Designing a minibinder for a DSBA-like thioredoxin domain-containing protein

Target sequence: MKPSGRFYYDLVSPFCYFFIKTRAPLEKKMDLLPVPILLGGLFRVQGIKGPAEIDVKRDYTYAACVWKSKQRNVPFQFPKRHPFSSISPQRLLLQQNADWAMVDRAFDFVWAQGNDPEVQWEDFCEALHLPRSTPKPADKTVKEALIQNTSDAAARNVFGVPSVELNNRVFWGNDHVEWLMEYIDNPDMFRDPAYLKLLETENPLVKPSKL

Starting binder: SLEELAEELAEAVGSRPFARSVYDFFKEVDIELGEEFIKKVAGQGLTPPEVWLKMGQFVLDKNPEASDKYF

All structures and binding effects here are computed rather than measured, and may be mistaken.

What happens on changing the binder's phenylalanine 18 to leucine? In the starting design, our parent until a mutant outranks it, this helix 2 residue rests on the target's Val45.

Prediction: The mutant ranks worse. Leucine still reaches Val45, but binder Ser21 loses its backbone hydrogen bond to target Arg44, and binder Asp68 leaves target Ile87. The smaller side chain may seat the helix differently.

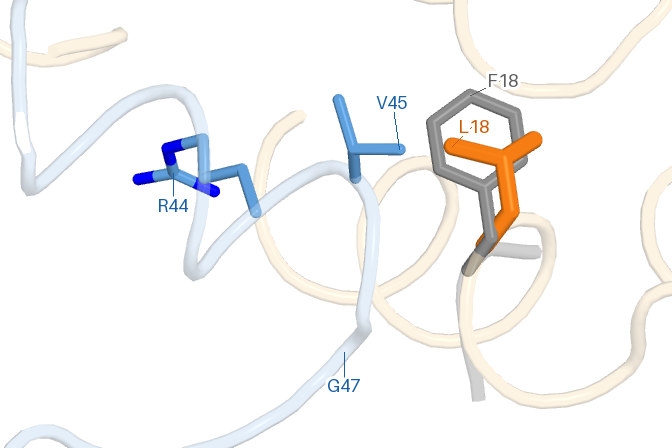
Phenylalanine 18 to leucine near target Arg44, Val45 and Gly47, with the old side chain gray, the new one orange and the target blue. Dashes in these pictures mark polar contacts in a single prediction; the text follows the consensus of the predictions, so the two can differ.

Can the same contact with target Val45 be made after changing phenylalanine 18 to methionine?

Prediction: This is a large predicted loss, with no reliable placement of the binder. Methionine is hydrophobic too, but its flexible chain may be a poor substitute for a rigid ring.

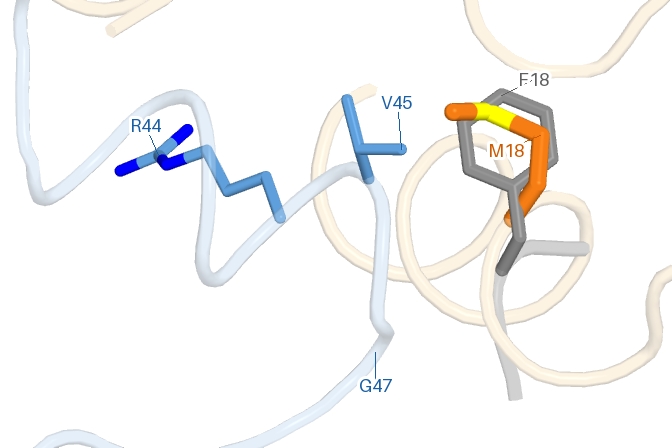
Phenylalanine 18 to methionine, with target Arg44, Val45 and Gly47.

What about aspartate 68 to alanine? In helix 5, Asp68 lies against the target's Ile87 and forms a salt bridge with its Arg91.

Prediction: The mutant ranks far lower, and its position on the target becomes uncertain. Alanine cannot pair with arginine, which suggests the charge helps anchor this end of the binder.

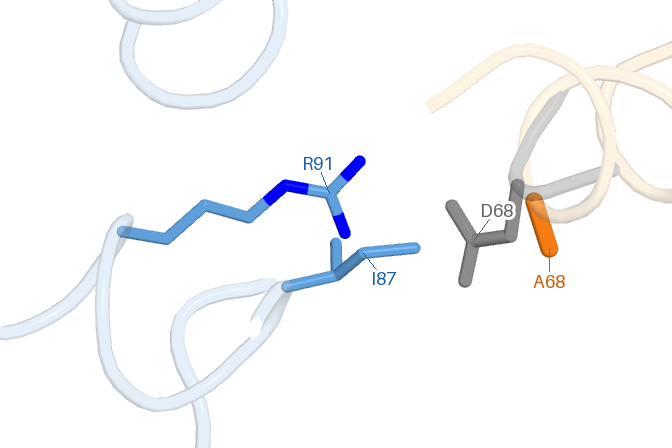
Aspartate 68 to alanine, overlaid on the parent's pose, with target Ile87 and Arg91.

How does phenylalanine 18 to tyrosine fare, adding a hydroxyl to the ring that meets target Val45?

Prediction: Predicted binding is much weaker, and no convincing pose emerges. The hydroxyl may be hard to accommodate. With leucine and methionine also losing, the site seems to need both phenylalanine's shape and its nonpolar character.

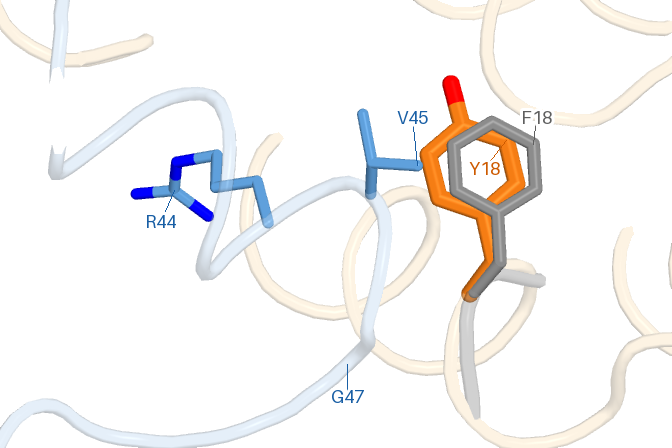
Phenylalanine 18 to tyrosine beside target Arg44, Val45 and Gly47.

What follows from leucine 60 to isoleucine together with aspartate 68 to serine? Leu60, in helix 4, touches the target's Lys143, Glu144 and Ile147, while Asp68 meets its Ile87 and Arg91.

Prediction: The pair is predicted to be very damaging, leaving the binding mode unresolved. Losing the charge at 68 could be enough, as the alanine mutant suggests, so isoleucine's own effect is unknown.

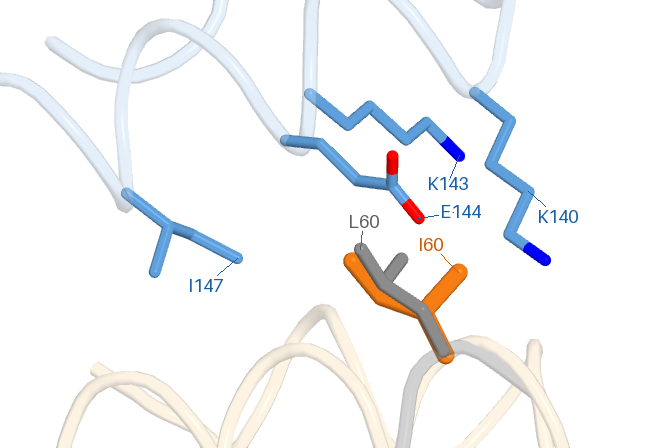
Leucine 60 to isoleucine, overlaid on the parent's pose, with target Lys140, Lys143, Glu144 and Ile147.

Suppose we combine phenylalanine 25 to leucine with leucine 60 to tyrosine? Phe25, in helix 2, leans on target Arg44, and Leu60 spans target Lys143, Glu144 and Ile147.

Prediction: This mutant ranks below the parent. Leu25 keeps the Arg44 contact, but Tyr60 retains only Lys143, and binder Lys69 and Tyr70 lose their hold on Arg44. The bulkier tyrosine may fit poorly, though either edit could be responsible.

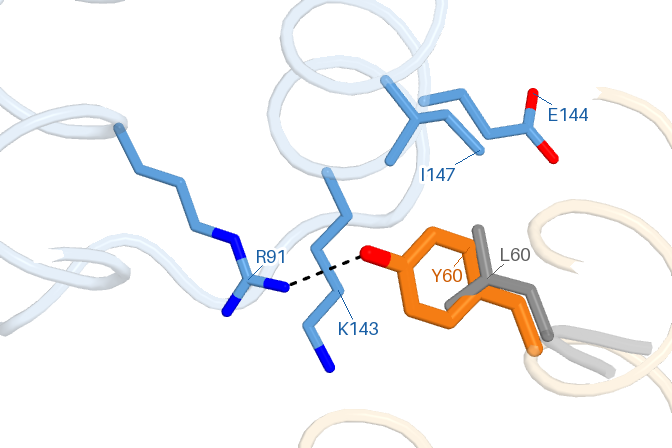
Leucine 60 to tyrosine, with target Arg91, Lys143, Glu144 and Ile147.

What is the effect of serine 21 to glutamine plus glycine 56 to isoleucine? Ser21, in helix 2, hydrogen-bonds with target Arg44, and Gly56, in helix 4, only grazes target Ile147.

Prediction: A large predicted loss results. Gln21 touches target Arg44 and Gly47 without those hydrogen bonds. Ile56 settles on Ile147 and binder Asp68 gains a salt bridge to target Lys143, but binder Phe25, Pro49 and Leu60 lose contacts. The larger side chains may crowd a close fit.

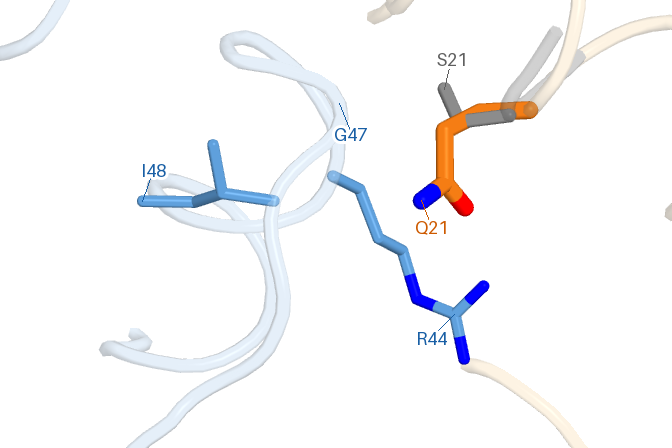
Serine 21 to glutamine near target Arg44, Gly47 and Ile48.

How does the binder respond to phenylalanine 71 to lysine? This terminal residue nestles against the target's Leu38, Ile87 and Ile147.

Prediction: It ranks far worse, with no dependable pose. A charged lysine probably suits this hydrophobic patch poorly.

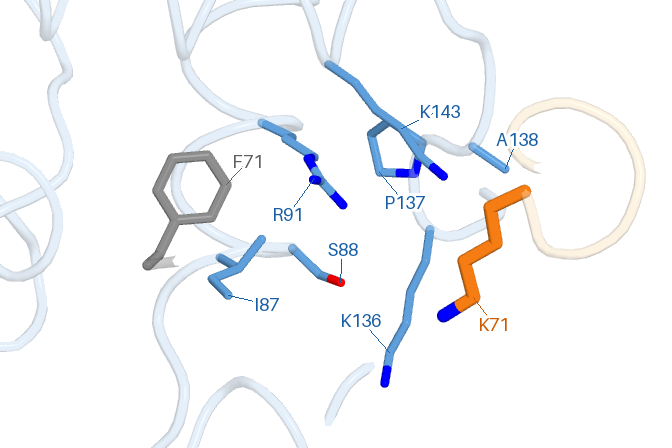
Phenylalanine 71 to lysine, overlaid on the parent's pose, with target residues including Ile87, Arg91 and Lys143.

What about proline 17 to alanine with tryptophan 52 to phenylalanine? Pro17, in helix 2, sits on target Gly47. Trp52, in helix 4, covers target Gly41, Arg44, Val45, Ile147, Thr150 and Ser151.

Prediction: The mutant ranks better and becomes the parent. Ala17 stays on Gly47, while Phe52 keeps Gly41, Val45, Thr150 and Ser151. Binder Phe71 now reaches Gly41, although binder Lys69 loses its hydrogen bond to Arg44. The smaller ring may fit more comfortably, or alanine may suit the helix; the pairing cannot separate these.

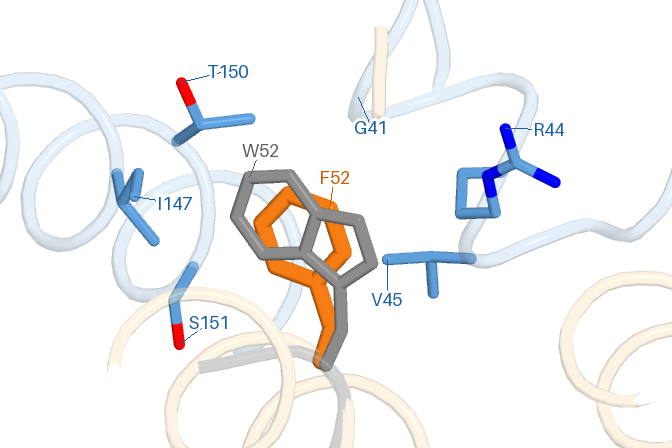
Tryptophan 52 to phenylalanine among target Gly41, Arg44, Val45, Ile147, Thr150 and Ser151.

How does this parent take glutamate 7 to valine and aspartate 68 to tryptophan? Glu7, in helix 1, touches target Leu211, and Asp68 meets target Ile87 and Arg91.

Prediction: Predicted binding is far weaker. Val7 makes no lasting contact, and Trp68 merely brushes Ile87. Binder Phe71 gains a backbone hydrogen bond to Arg91 but leaves target Leu38 and Gly41. The missing salt bridge is again a plausible cause, though valine may contribute.

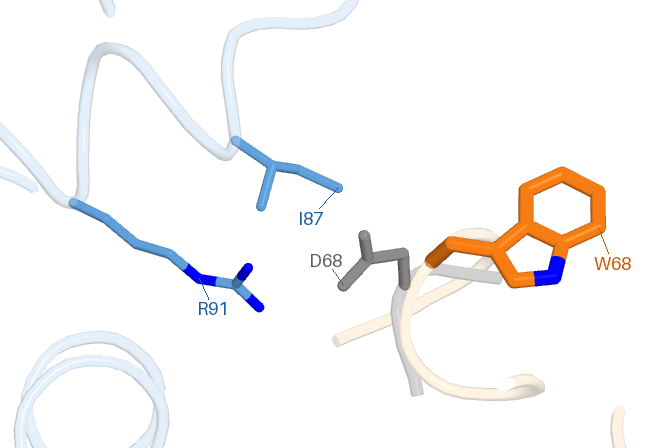
Aspartate 68 to tryptophan beside target Ile87 and Arg91.

What comes of leucine 53 to alanine with phenylalanine 71 to serine? Leu53, in helix 4, lies on target Ile147, Gln148 and Ser151, and Phe71 on target Leu38, Gly41, Ile87 and Ile147.

Prediction: The mutant ranks much lower and cannot be placed with confidence. Both edits remove hydrophobic bulk around Ile147, a likely cost that cannot be assigned to either alone.

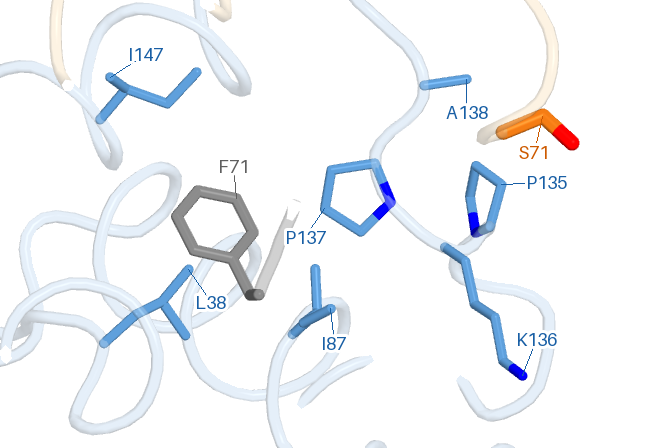
Phenylalanine 71 to serine, overlaid on the parent's pose, with target residues including Leu38, Ile87 and Ile147.

What if phenylalanine 18 to leucine is paired with serine 21 to tyrosine? The parent's residues meet target Val45 and hydrogen-bond with target Arg44, respectively.

Prediction: The combination is predicted to be strongly damaging. Leu18 hardly reaches the target, Tyr21 touches Arg44 without hydrogen bonds, and binder Phe25 and Tyr70 lose interactions with Arg44. Leucine was already unfavorable alone, and tyrosine may add crowding.

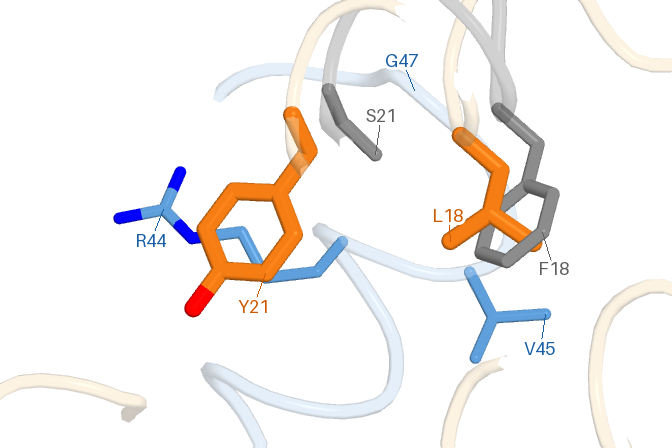
Phenylalanine 18 to leucine and serine 21 to tyrosine, with target Arg44, Val45 and Gly47.

How do arginine 16 to lysine and proline 48 to isoleucine fare together? Arg16, in helix 2, contacts target Pro208 and Ser209, while Pro48, in helix 4, just skims target Val45.

Prediction: The pair is a predicted gain and is carried forward. Lys16 has no stable target contact here, while Ile48 packs against Val45 and binder Pro49 gives up that contact. Better hydrophobic cover of Val45 may explain the gain, but neither edit is tested alone.

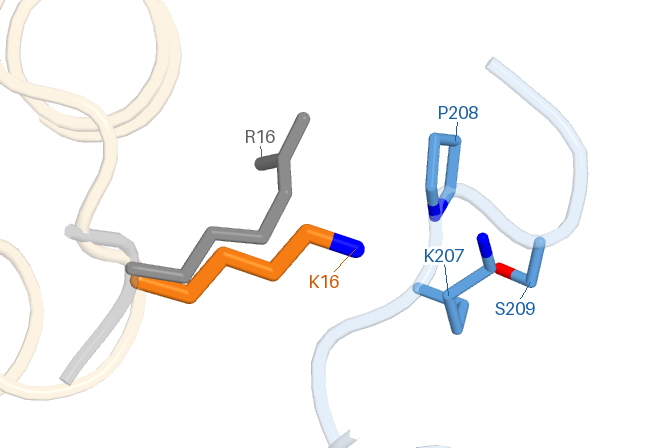
Arginine 16 to lysine near target Lys207, Pro208 and Ser209.

What happens with serine 21 to glutamine and phenylalanine 52 to isoleucine? Ser21 hydrogen-bonds with target Arg44, and Phe52 covers target Gly41, Val45, Thr150 and Ser151.

Prediction: The mutant ranks far worse, and the binder shifts. Gln21 only grazes target Phe43, Ile52 moves to target Leu42, and binder Phe25 and Tyr70 come off Arg44. Isoleucine may not fill the ring's space, though glutamine also appeared in an earlier large loss.

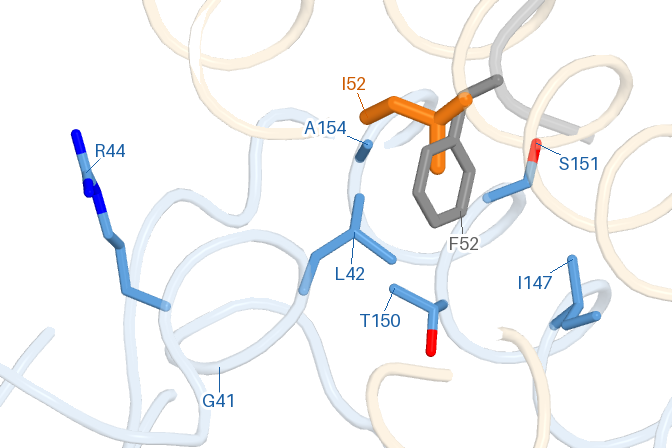
Phenylalanine 52 to isoleucine, with target residues including Gly41, Leu42, Thr150 and Ser151.

What about serine 67 to phenylalanine, at a helix 5 position with no persistent target contact?

Prediction: The edit is predicted to be advantageous and is kept. Phe67 packs against target Lys143 and Ile147, binder Asp68 gains a salt bridge to Lys143, and binder Met55 reaches target Arg44. Binder Ser21 and Tyr70 lose backbone hydrogen bonds to Arg44, and binder Asp61 loses its salt bridge to target Lys140. Covering more nonpolar surface seems to outweigh these losses.

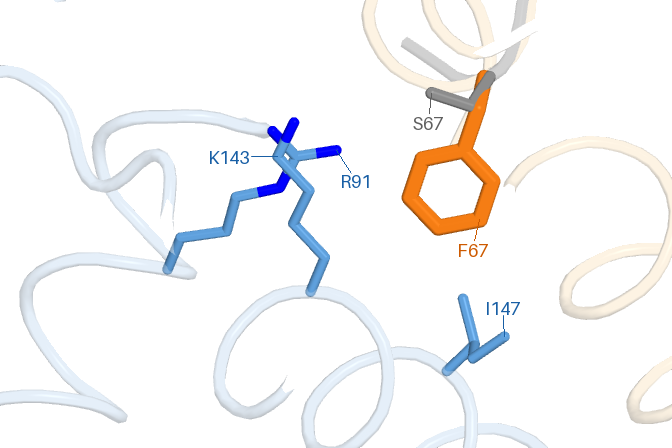
Serine 67 to phenylalanine, with target Arg91, Lys143 and Ile147.

This mutant is the best overall and ranks far above the start, with a confidently predicted interface. It carries Lys16, Ala17, Ile48, Phe52 and Phe67. In this model, Lys16 does reach the target's Ser209, Lys210 and Leu211.

Final binder: SLEELAEELAEAVGSKAFARSVYDFFKEVDIELGEEFIKKVAGQGLTIPEVFLKMGQFVLDKNPEAFDKYF

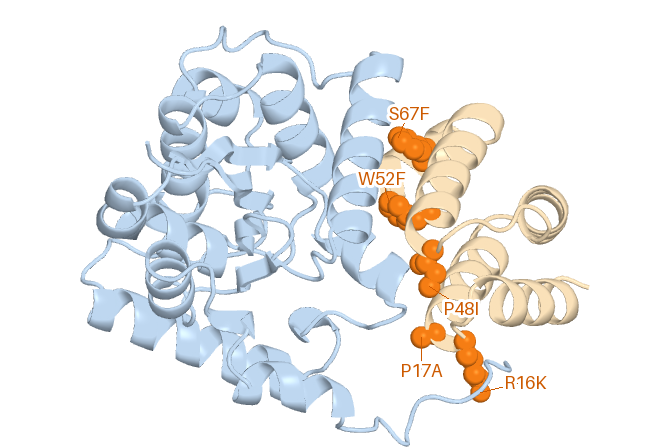
The final complex, with the target pale blue, the binder pale orange and side chains that differ from the start as orange spheres.

The predictions favor hydrophobic cover of two target regions. Around target Val45, that means binder Phe18, a ring such as Phe52, and probably Ile48. Around target Ile147, it means binder Leu53, Phe67 and Phe71, with Leu60 alongside. They also favor a small serine at binder position 21 beside target Arg44, and aspartate at 68 facing target Arg91 and Lys143.

They disfavor replacing Phe18 even with similar residues, removing the charge at 68, and making 71 charged or polar. Enlarging 21, shrinking 53 and losing the ring at 52 also look risky, although that evidence comes only from paired edits.